Mutating a minibinder against an SRPBCC domain protein

The target was a ligand-binding SRPBCC domain-containing protein from Propionibacteriales, or possibly one domain of it.

Target sequence: MRLRLTVLLPCPPERLVAELARTRWLNRLDAPVLRFDPLDPPTFPERWRTADYRVGLRVGGRLPLGQHTLVVRRVLDAGDPLADGPTEIWHDAGHSALVRTWDHRVVVEAVHGMTRCTDVAEIRAGLLTLPAWLFAQVLYRVRGRRLTRLAGHGFADDALDG

Starting binder sequence: DDDDDDDDDDDDFDDDFGGGGGGSTLEALAAILYAAIVAAKEFLREDDDDDADEEDEKFIRSIAVIMRKLLRYLLR

Folding the sequences together gives this model.
Amino acid sequence: MRLRLTVLLPCPPERLVAELARTRWLNRLDAPVLRFDPLDPPTFPERWRTADYRVGLRVGGRLPLGQHTLVVRRVLDAGDPLADGPTEIWHDAGHSALVRTWDHRVVVEAVHGMTRCTDVAEIRAGLLTLPAWLFAQVLYRVRGRRLTRLAGHGFADDALDG
Amino acid sequence: DDDDDDDDDDDDFDDDFGGGGGGSTLEALAAILYAAIVAAKEFLREDDDDDADEEDEKFIRSIAVIMRKLLRYLLR
């Protein structure tokens, strides 16, 4: 099942690209819903690379959900030029035993000094596809609001603090 | 964790989520439902500020109600 969610972010797209290329926001954007514990590599690098990242998942900061693989296929770097119109800045072809496909793409477009940011996900989990898709519908709305707040506070270290 | 924040109400779904040994479809479903409830709670907590999309809020509240009911059935 597919989902698509768009938010308008109060930052230029160059800033968003620069910040989303960093690994520091992964757990901050999804907390407390999901936590990604790095397994292989055993720590996240400072910046995302096109590589496989094996992680442990936890829900609510405590309930283990097993292992997941982030398969980073595309991450646009801060120095890379943005195309005119919509540009894909992120592609994670994620998978796990429970959710065979959790493909996540981020597309951005400049709009009057702001950024239209679109999350696109494809989710396949057999009998669990509908529940997982509904969870993703909520999850990406949470991420969208948190990202909006982060952008509105200039990506300050404490922008998402309580 | 305490009761001053009111976030530990009756959806403080305890740490013992049915034992990780099963791997059953029902355990996986319950885990996903719990994750969706946690996500909904987080969304609605942040909606106290500014530019709330009323349609998103209604959608998220509806999902949370359904998933809490289903989760309670699975755990009873």

All structures and binding effects described here were computed, and none was measured.

Variant 1. The binder took valine in place of both Ile32 and Ala39, in helix 2. Ile32 had touched the target's Leu128, Pro131 and Ala132, and Ala39 its Val33, Phe135 and Val138. The short version: likely much worse binding. Val32 reached only Pro131, while Val39 kept alanine's partners. The binder shifted, and its Tyr34, Val38 and Glu42 lost contacts. Shortening one side chain while enlarging the other may have unseated the helix.

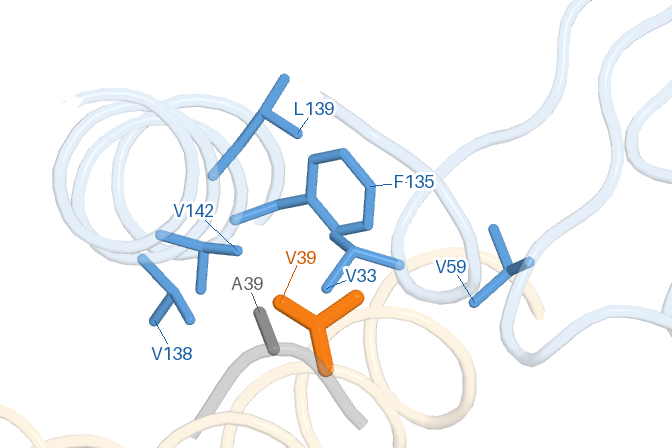
Valine in place of Ala39 near the target's Val33, Phe135 and Val138, with the old side chain gray, the new one orange and target residues blue. Throughout, dashed lines are the polar contacts of just the one model drawn; a bond that most other predictions lack is treated as absent in the text.

Variant 2. Methionine went in place of Phe43 and glycine in place of Asp56. Phe43 had rested against the target's Arg141, Val142 and Arg145, with a backbone hydrogen bond to Arg145, and Asp56 had formed a salt bridge with Arg141. In this variant, the predicted interaction was greatly weakened. No reliable binding arrangement emerged. Losing the ring, losing the charge, or loosening helix 3 with glycine could each have contributed.

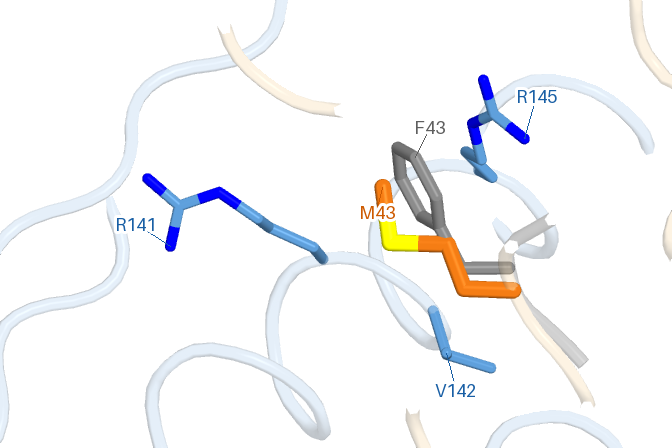
Methionine in place of Phe43, with the target's Arg141, Val142 and Arg145.

Variant 3. The mutations were tyrosine in place of Ala28, tryptophan in place of Ala52 and aspartate in place of Phe59. Ala28 had grazed the target's Leu98 and Leu128, Ala52 had grazed Arg145, and Phe59 had lain against Gln137 and Arg141. Were the binder to take these on, the expected result would be a loss of binding. Tyr28 settled against both leucines, but Trp52 only brushed the target's Val7 and Asp59 made no lasting contact. The lost phenylalanine packing plausibly outweighed the gains.

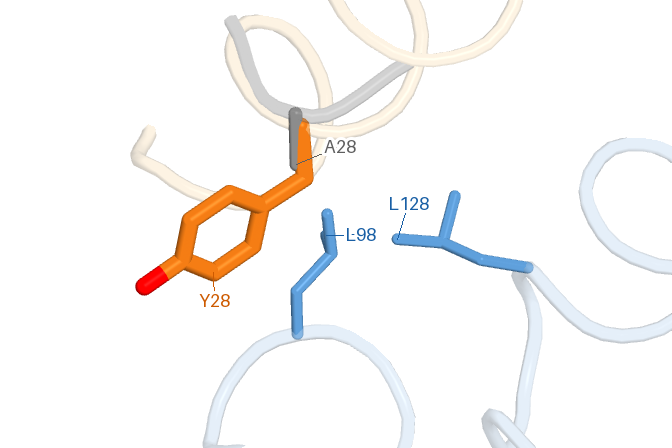
Tyrosine in place of Ala28, with the target's Leu98 and Leu128.

Variant 4. Histidine went in place of Phe43 and serine in place of Asp56, both of which had contacted the target's Arg141. The variant was predicted to lose much of its affinity. It could not be placed on the target with confidence. Histidine's ring is smaller and more polar than phenylalanine's, and serine cannot form a salt bridge, so either mutation might have been responsible.

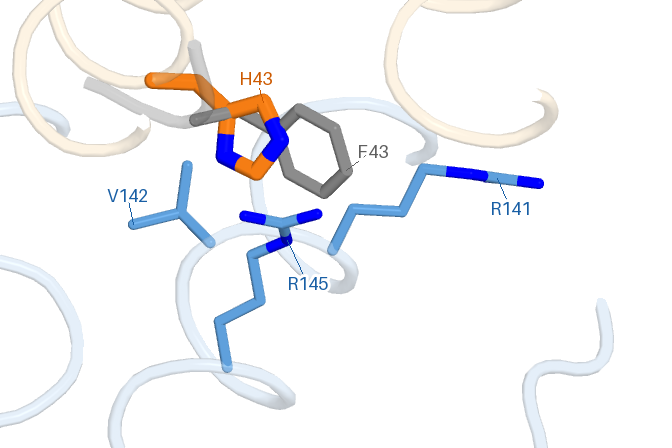
Histidine in place of Phe43, with the target's Arg141, Val142 and Arg145.

Variant 5. This had arginine in place of Phe17, which had no stable target contact, and glutamine in place of Met67, which had touched the target's Leu134. In short: likely worse binding. Arg17 stayed clear of the target, Gln67 only skimmed Leu134, and the binder's Ile63 came away from the target's Val138. A polar amide probably suited this hydrophobic surface less well than methionine, though an effect of Arg17 could not be excluded.

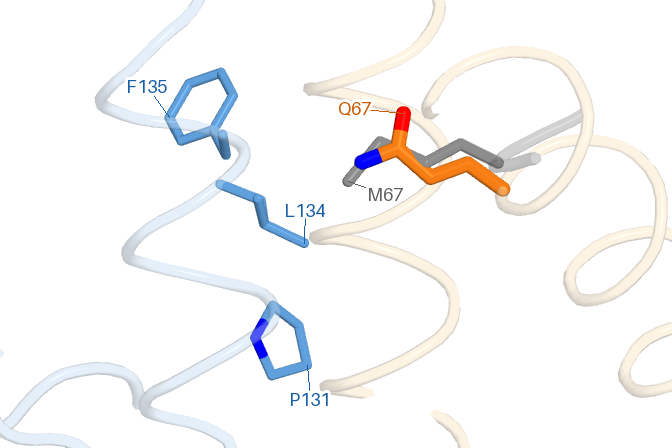
Glutamine in place of Met67, with the target's Pro131, Leu134 and Phe135.

Variant 6. The binder received leucine in place of Ala28, tyrosine in place of Arg45 and tryptophan in place of Ile60. Ala28 had been at the edge of the interface, Arg45 near the like charge of the target's Arg146, and Ile60 against its Val138 and Arg141. The modelled interaction was severely weakened. With no dependable complex to inspect, crowding by tryptophan was only a guess, and any relief of charge repulsion had evidently been insufficient.

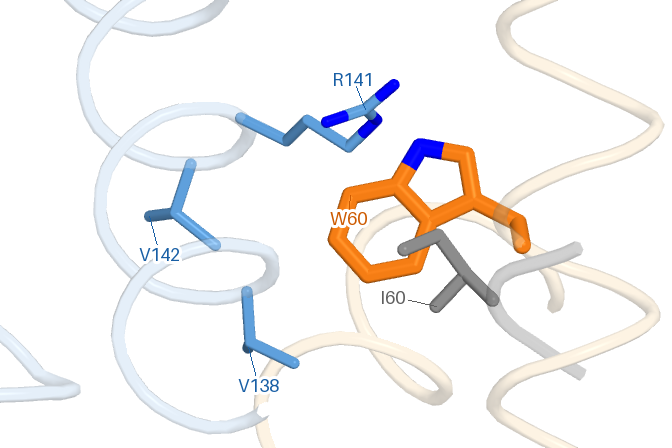
Tryptophan in place of Ile60, with the target's Val138, Arg141 and Val142.

Variant 7. Isoleucine went in place of Arg45, aspartate in place of Glu46 and histidine in place of Phe59. Arg45 had been near the target's Arg146, Glu46 had formed a salt bridge with it, and Phe59 had covered Gln137 and Arg141. Adopting these would be expected to bring a large loss of binding. The binder's position became uncertain. Aspartate's shorter reach and histidine's smaller hydrophobic surface were both possible causes.

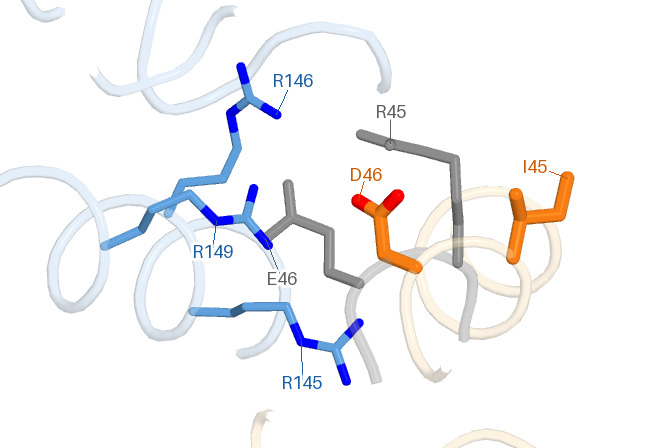
Aspartate in place of Glu46 and isoleucine in place of Arg45, with the target's Arg145, Arg146 and Arg149.

Variant 8. The mutations were asparagine in place of Phe13, methionine in place of Tyr34 and histidine in place of Phe43. Phe13 had no regular partner, Tyr34 had touched the target's Val59 and Leu63, and Phe43 its Arg141, Val142 and Arg145. Predicted affinity fell far below the parent's. No convincing complex formed. Histidine at 43 was shared with variant 4, which cast suspicion on it, although the loss of Tyr34 could also have mattered.

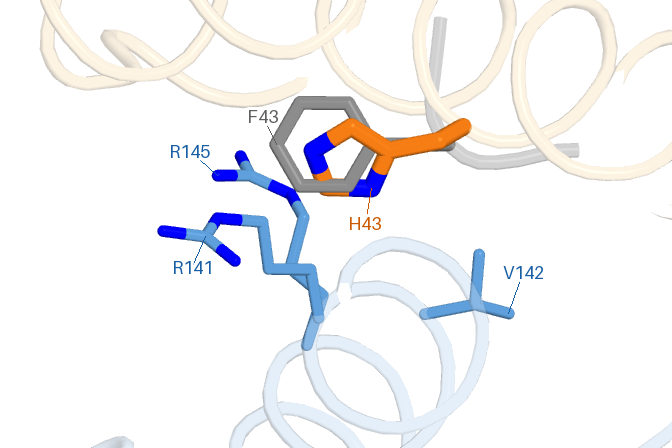
Histidine in place of Phe43, beside the target's Arg141, Val142 and Arg145.

Variant 9. Lysine went in place of Gly19 and leucine in place of Gly20, where helix 1 gave way to a loop. Neither glycine had held a contact with the target. The short version: likely better binding. The new side chains made no steady contact either, so direct interactions did not explain the gain. Replacing glycines may have made this flexible stretch more orderly. This variant became the parent.

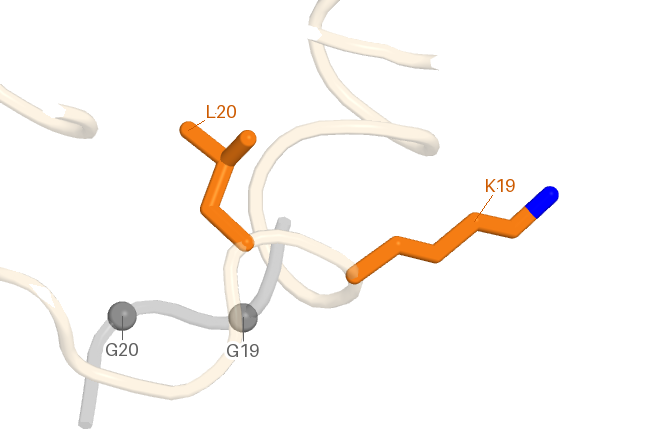
Lysine in place of Gly19 and leucine in place of Gly20, with the old binder overlaid on the new pose and no target residue close enough to draw.

Variant 10. This had tyrosine in place of Ala36, aspartate in place of Ala39 and phenylalanine in place of Ile63. Ala36 had touched the target's Phe135, Ala39 its Val33, Phe135 and Val138, and Ile63 its Val138. The computed interaction was much weaker. Tyr36 lay on Leu134 and Val138, Phe63 moved to Leu134, and Asp39 added a hydrogen bond to the backbone of Leu139. The binder's Phe59 and Ile60 lost their packing on the target's Arg141. Extra bulk and a charge among hydrophobic residues probably spoiled the fit.

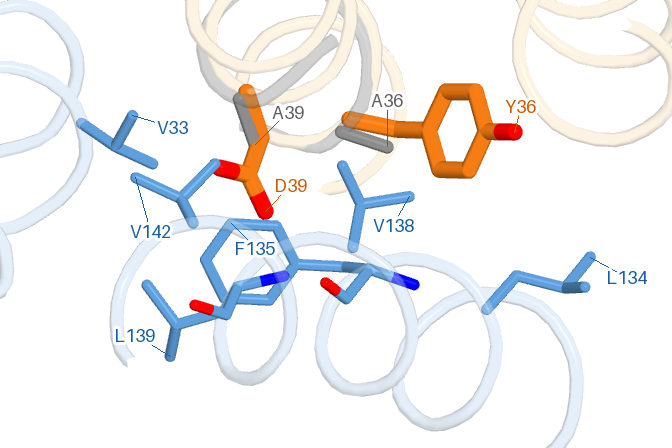
Aspartate in place of Ala39 and tyrosine in place of Ala36, with the target's Val33, Leu134, Phe135, Val138 and Leu139.

Variant 11. Asparagine went in place of both Asp11 and Asp47, and proline in place of Asp56. Asp11 had no stable contact, Asp47 had brushed the target's Arg145, and Asp56 had paired with Arg141. Were the binder to carry these, the predicted result would be weaker binding. Asn47 hydrogen-bonded to Arg145, but the binder's Phe43 lost its backbone bond to that residue, and Pro56 held no contact. The missing salt bridge was a plausible cause.

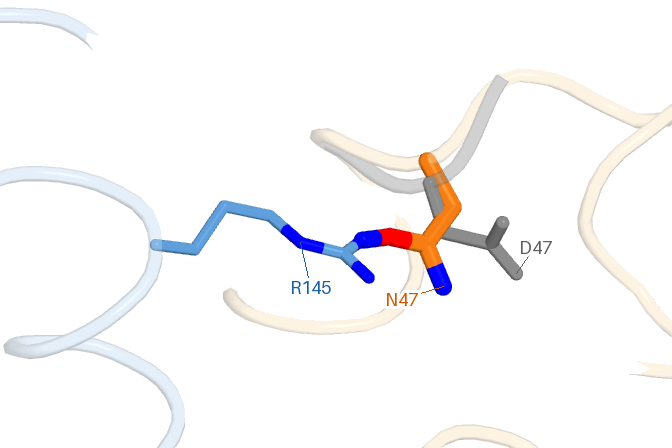
Asparagine in place of Asp47, with the target's Arg145.

Variant 12. The binder took asparagine in place of Asp14, leucine in place of Phe43 and alanine in place of Asp47. In this parent, Asp14 had formed a salt bridge with the target's Arg62, Phe43 had occupied the Arg141, Val142 and Arg145 patch, and Asp47 had grazed Arg145. The variant was expected to lose affinity heavily. Leu43 kept that packing and reached Val138, but lacked the backbone hydrogen bond. Asn14 let go of Arg62, while Ala47 still grazed Arg145. Hydrophobicity alone may not have sufficed at 43, though the lost charges confounded this reading.

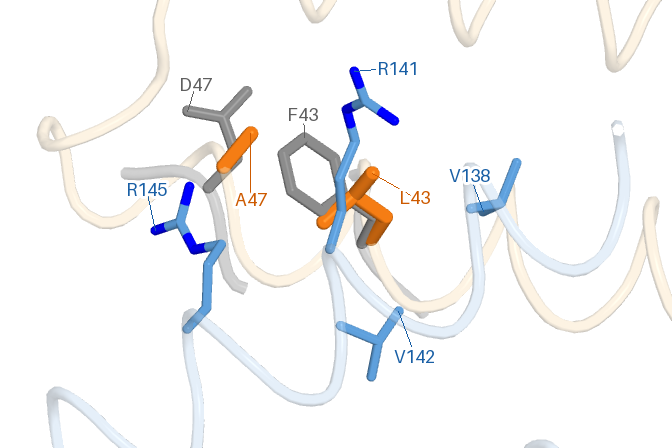
Leucine in place of Phe43 and alanine in place of Asp47, with the target's Val138, Arg141, Val142 and Arg145.

Variant 13. Isoleucine went in place of Ala39, which had nestled among the target's Val33, Phe135 and Val138, and glutamate in place of Phe43, which had lain between Arg141 and Arg145. In brief: likely far worse binding. No trustworthy arrangement was found. Isoleucine may have been too bulky, and glutamate, despite complementing the arginines in charge, could not offer a flat nonpolar face.

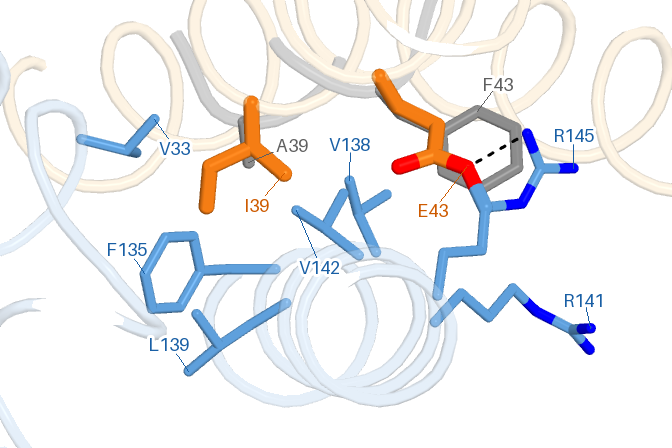
Isoleucine in place of Ala39 and glutamate in place of Phe43, with target residues including Val33, Phe135, Val138, Arg141 and Arg145.

Variant 14. The mutations were alanine in place of Asp12, lysine in place of Ala40 and tryptophan in place of Phe59. Asp12 had no steady partner, Ala40 had skimmed the target's Val138, and Phe59 had touched Gln137 and Arg141. The predicted interaction was weakened. The new residues kept much the same contacts. The binder's Glu46 gained packing on the target's Arg145 and a salt bridge with Arg149, but its Ile63 left Val138. The larger side chains may have nudged helix 3 aside.

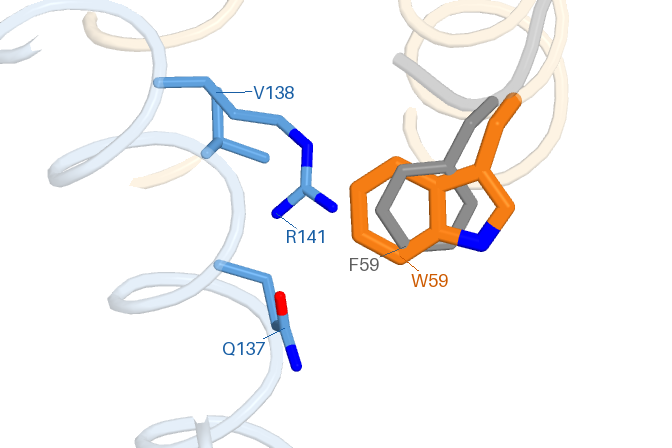
Tryptophan in place of Phe59, with the target's Gln137, Val138 and Arg141.

Variant 15. Isoleucine went in place of Ala28, which had touched the target's Leu98, and lysine in place of Ala35, which had sat against Val59 and Phe135. Taking these on would be predicted to cause a major loss of binding. The binder found no well-defined position. Lysine was the likelier cause, since it put a long, charged side chain where a methyl group had met hydrophobic residues.

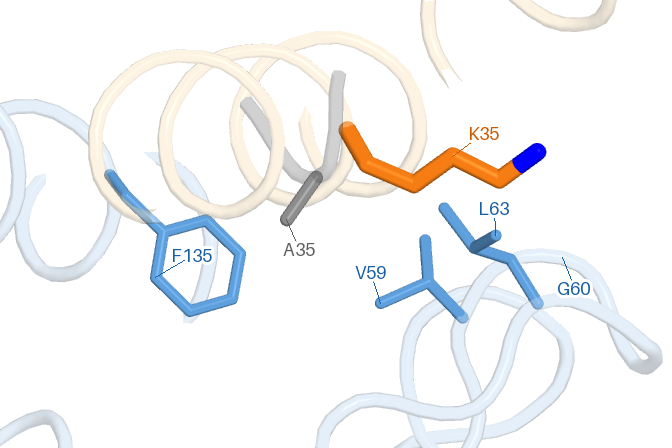
Lysine in place of Ala35, with the variant overlaid on the earlier design's pose, near the target's Val59, Gly60, Leu63 and Phe135.

Variant 16. This had serine in place of Asp14, the salt-bridge partner of the target's Arg62, and aspartate in place of Ala28, which had rested on Leu98. The variant was predicted to keep roughly the parent's affinity. Ser14 only brushed Arg62, but the binder's Asp12 took over the salt bridge, perhaps compensating. Asp28 contacted the target's Leu98 and Leu128, suggesting that this edge position could tolerate a charge. The parent was retained.

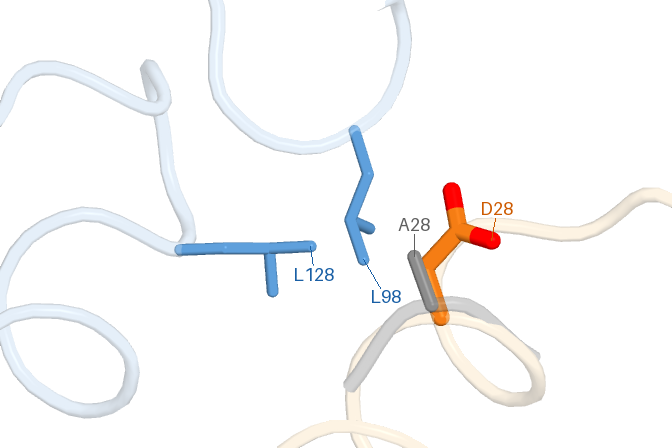
Aspartate in place of Ala28, with the target's Leu98 and Leu128.

Variant 17. The binder received methionine in place of Ala28, glutamine in place of Phe43 and phenylalanine in place of Ile60. Ala28 had touched the target's Leu98, Phe43 its Arg141, Val142 and Arg145, and Ile60 its Val138 and Arg141. The short version: likely much worse binding. The complex could not be modelled reliably. Ring loss at 43 and added bulk at 60 had each accompanied earlier losses, and their effects could not be separated here.

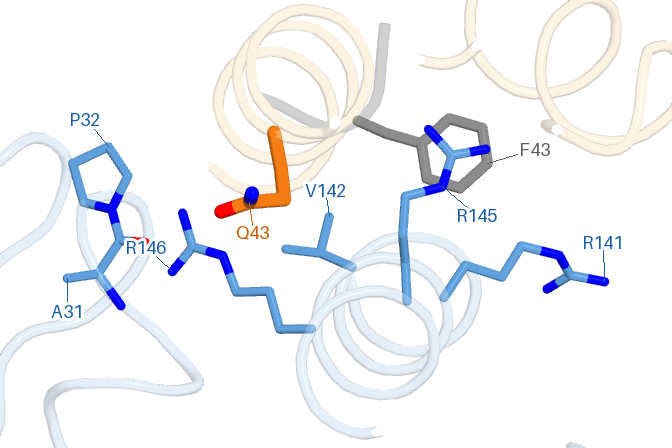
Glutamine in place of Phe43, with the variant overlaid on the earlier design's pose, near target residues including Arg141, Val142 and Arg145.

Variant 18. Arginine went in place of Glu27, tyrosine in place of Phe43 and valine in place of Ile63. Glu27 had no lasting contact, Phe43 had filled the target's Arg141, Val142 and Arg145 patch, and Ile63 had touched Val138. In this variant, the predicted interaction was strengthened. Tyr43 kept the packing and the backbone hydrogen bond, Val63 stayed on Val138, and Arg27 remained unengaged. Tyrosine's six-membered ring probably preserved the fit against the arginines, but the contacts did not reveal which mutation brought the gain. All three passed into the new parent.

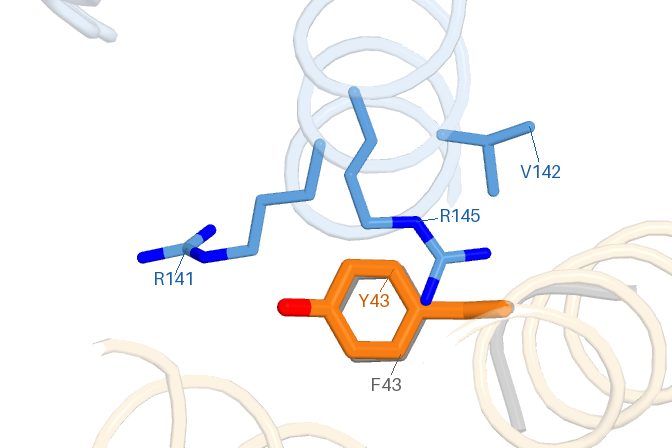
Tyrosine in place of Phe43, with the target's Arg141, Val142 and Arg145.

Variant 19. Phenylalanine went in place of Leu29, which had touched the target's Leu128 and Pro131, and serine in place of Ala40, which had grazed Val138. Were the binder to adopt both, little change in binding would be expected. Each new residue kept its predecessor's contacts, suggesting some latitude at these sites. Neither mutation was carried forward.

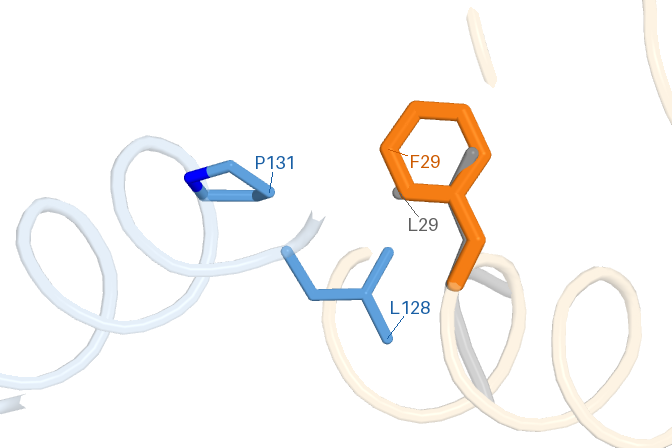
Phenylalanine in place of Leu29, with the target's Leu128 and Pro131.

The best design overall was variant 18, predicted to bind far better than the start, with a confidently modelled interface. It carried Lys19, Leu20, Arg27, Tyr43 and Val63.

Final binder sequence: DDDDDDDDDDDDFDDDFGKLGGGSTLRALAAILYAAIVAAKEYLREDDDDDADEEDEKFIRSVAVIMRKLLRYLLR

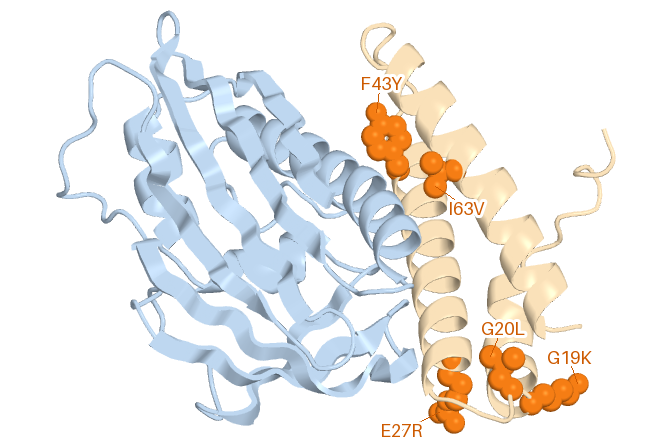
The whole final complex, with the target pale blue, the binder pale orange and side chains that differ from the start as orange spheres.

Because mutations always came in groups, the preferences at single positions remained inferences. The predictions favored binder helices 2 and 3 fitting closely against the target's helical surface from Leu128 to Arg146. Along its hydrophobic part, they favored alanine at binder positions 35, 36 and 39 around the target's Phe135, isoleucine at 32, and leucine or phenylalanine at 29. Ile60 and Val63 of the binder suited the target's Val138, and Met67 suited its Leu134. To one side, the binder's Tyr34 covered the target's Val59 and Leu63, joined on Leu63 by the binder's Phe13 and Phe17 in the final model.

At the target's arginine-rich end, the predictions favored rings and acids on the binder: tyrosine or phenylalanine at 43 against Arg141, Val142 and Arg145, phenylalanine at 59 against Gln137 and Arg141, Asp56 paired with Arg141, and Glu42 and Glu46 paired with Arg146. Fewer glycines after helix 1 also appeared helpful. The changes to avoid, on these predictions, were bulk or charge at binder positions 35, 36 and 39, large rings at 60 and 63, a polar residue at 67, removal of the acid at 56, and loss of the six-membered ring at 43.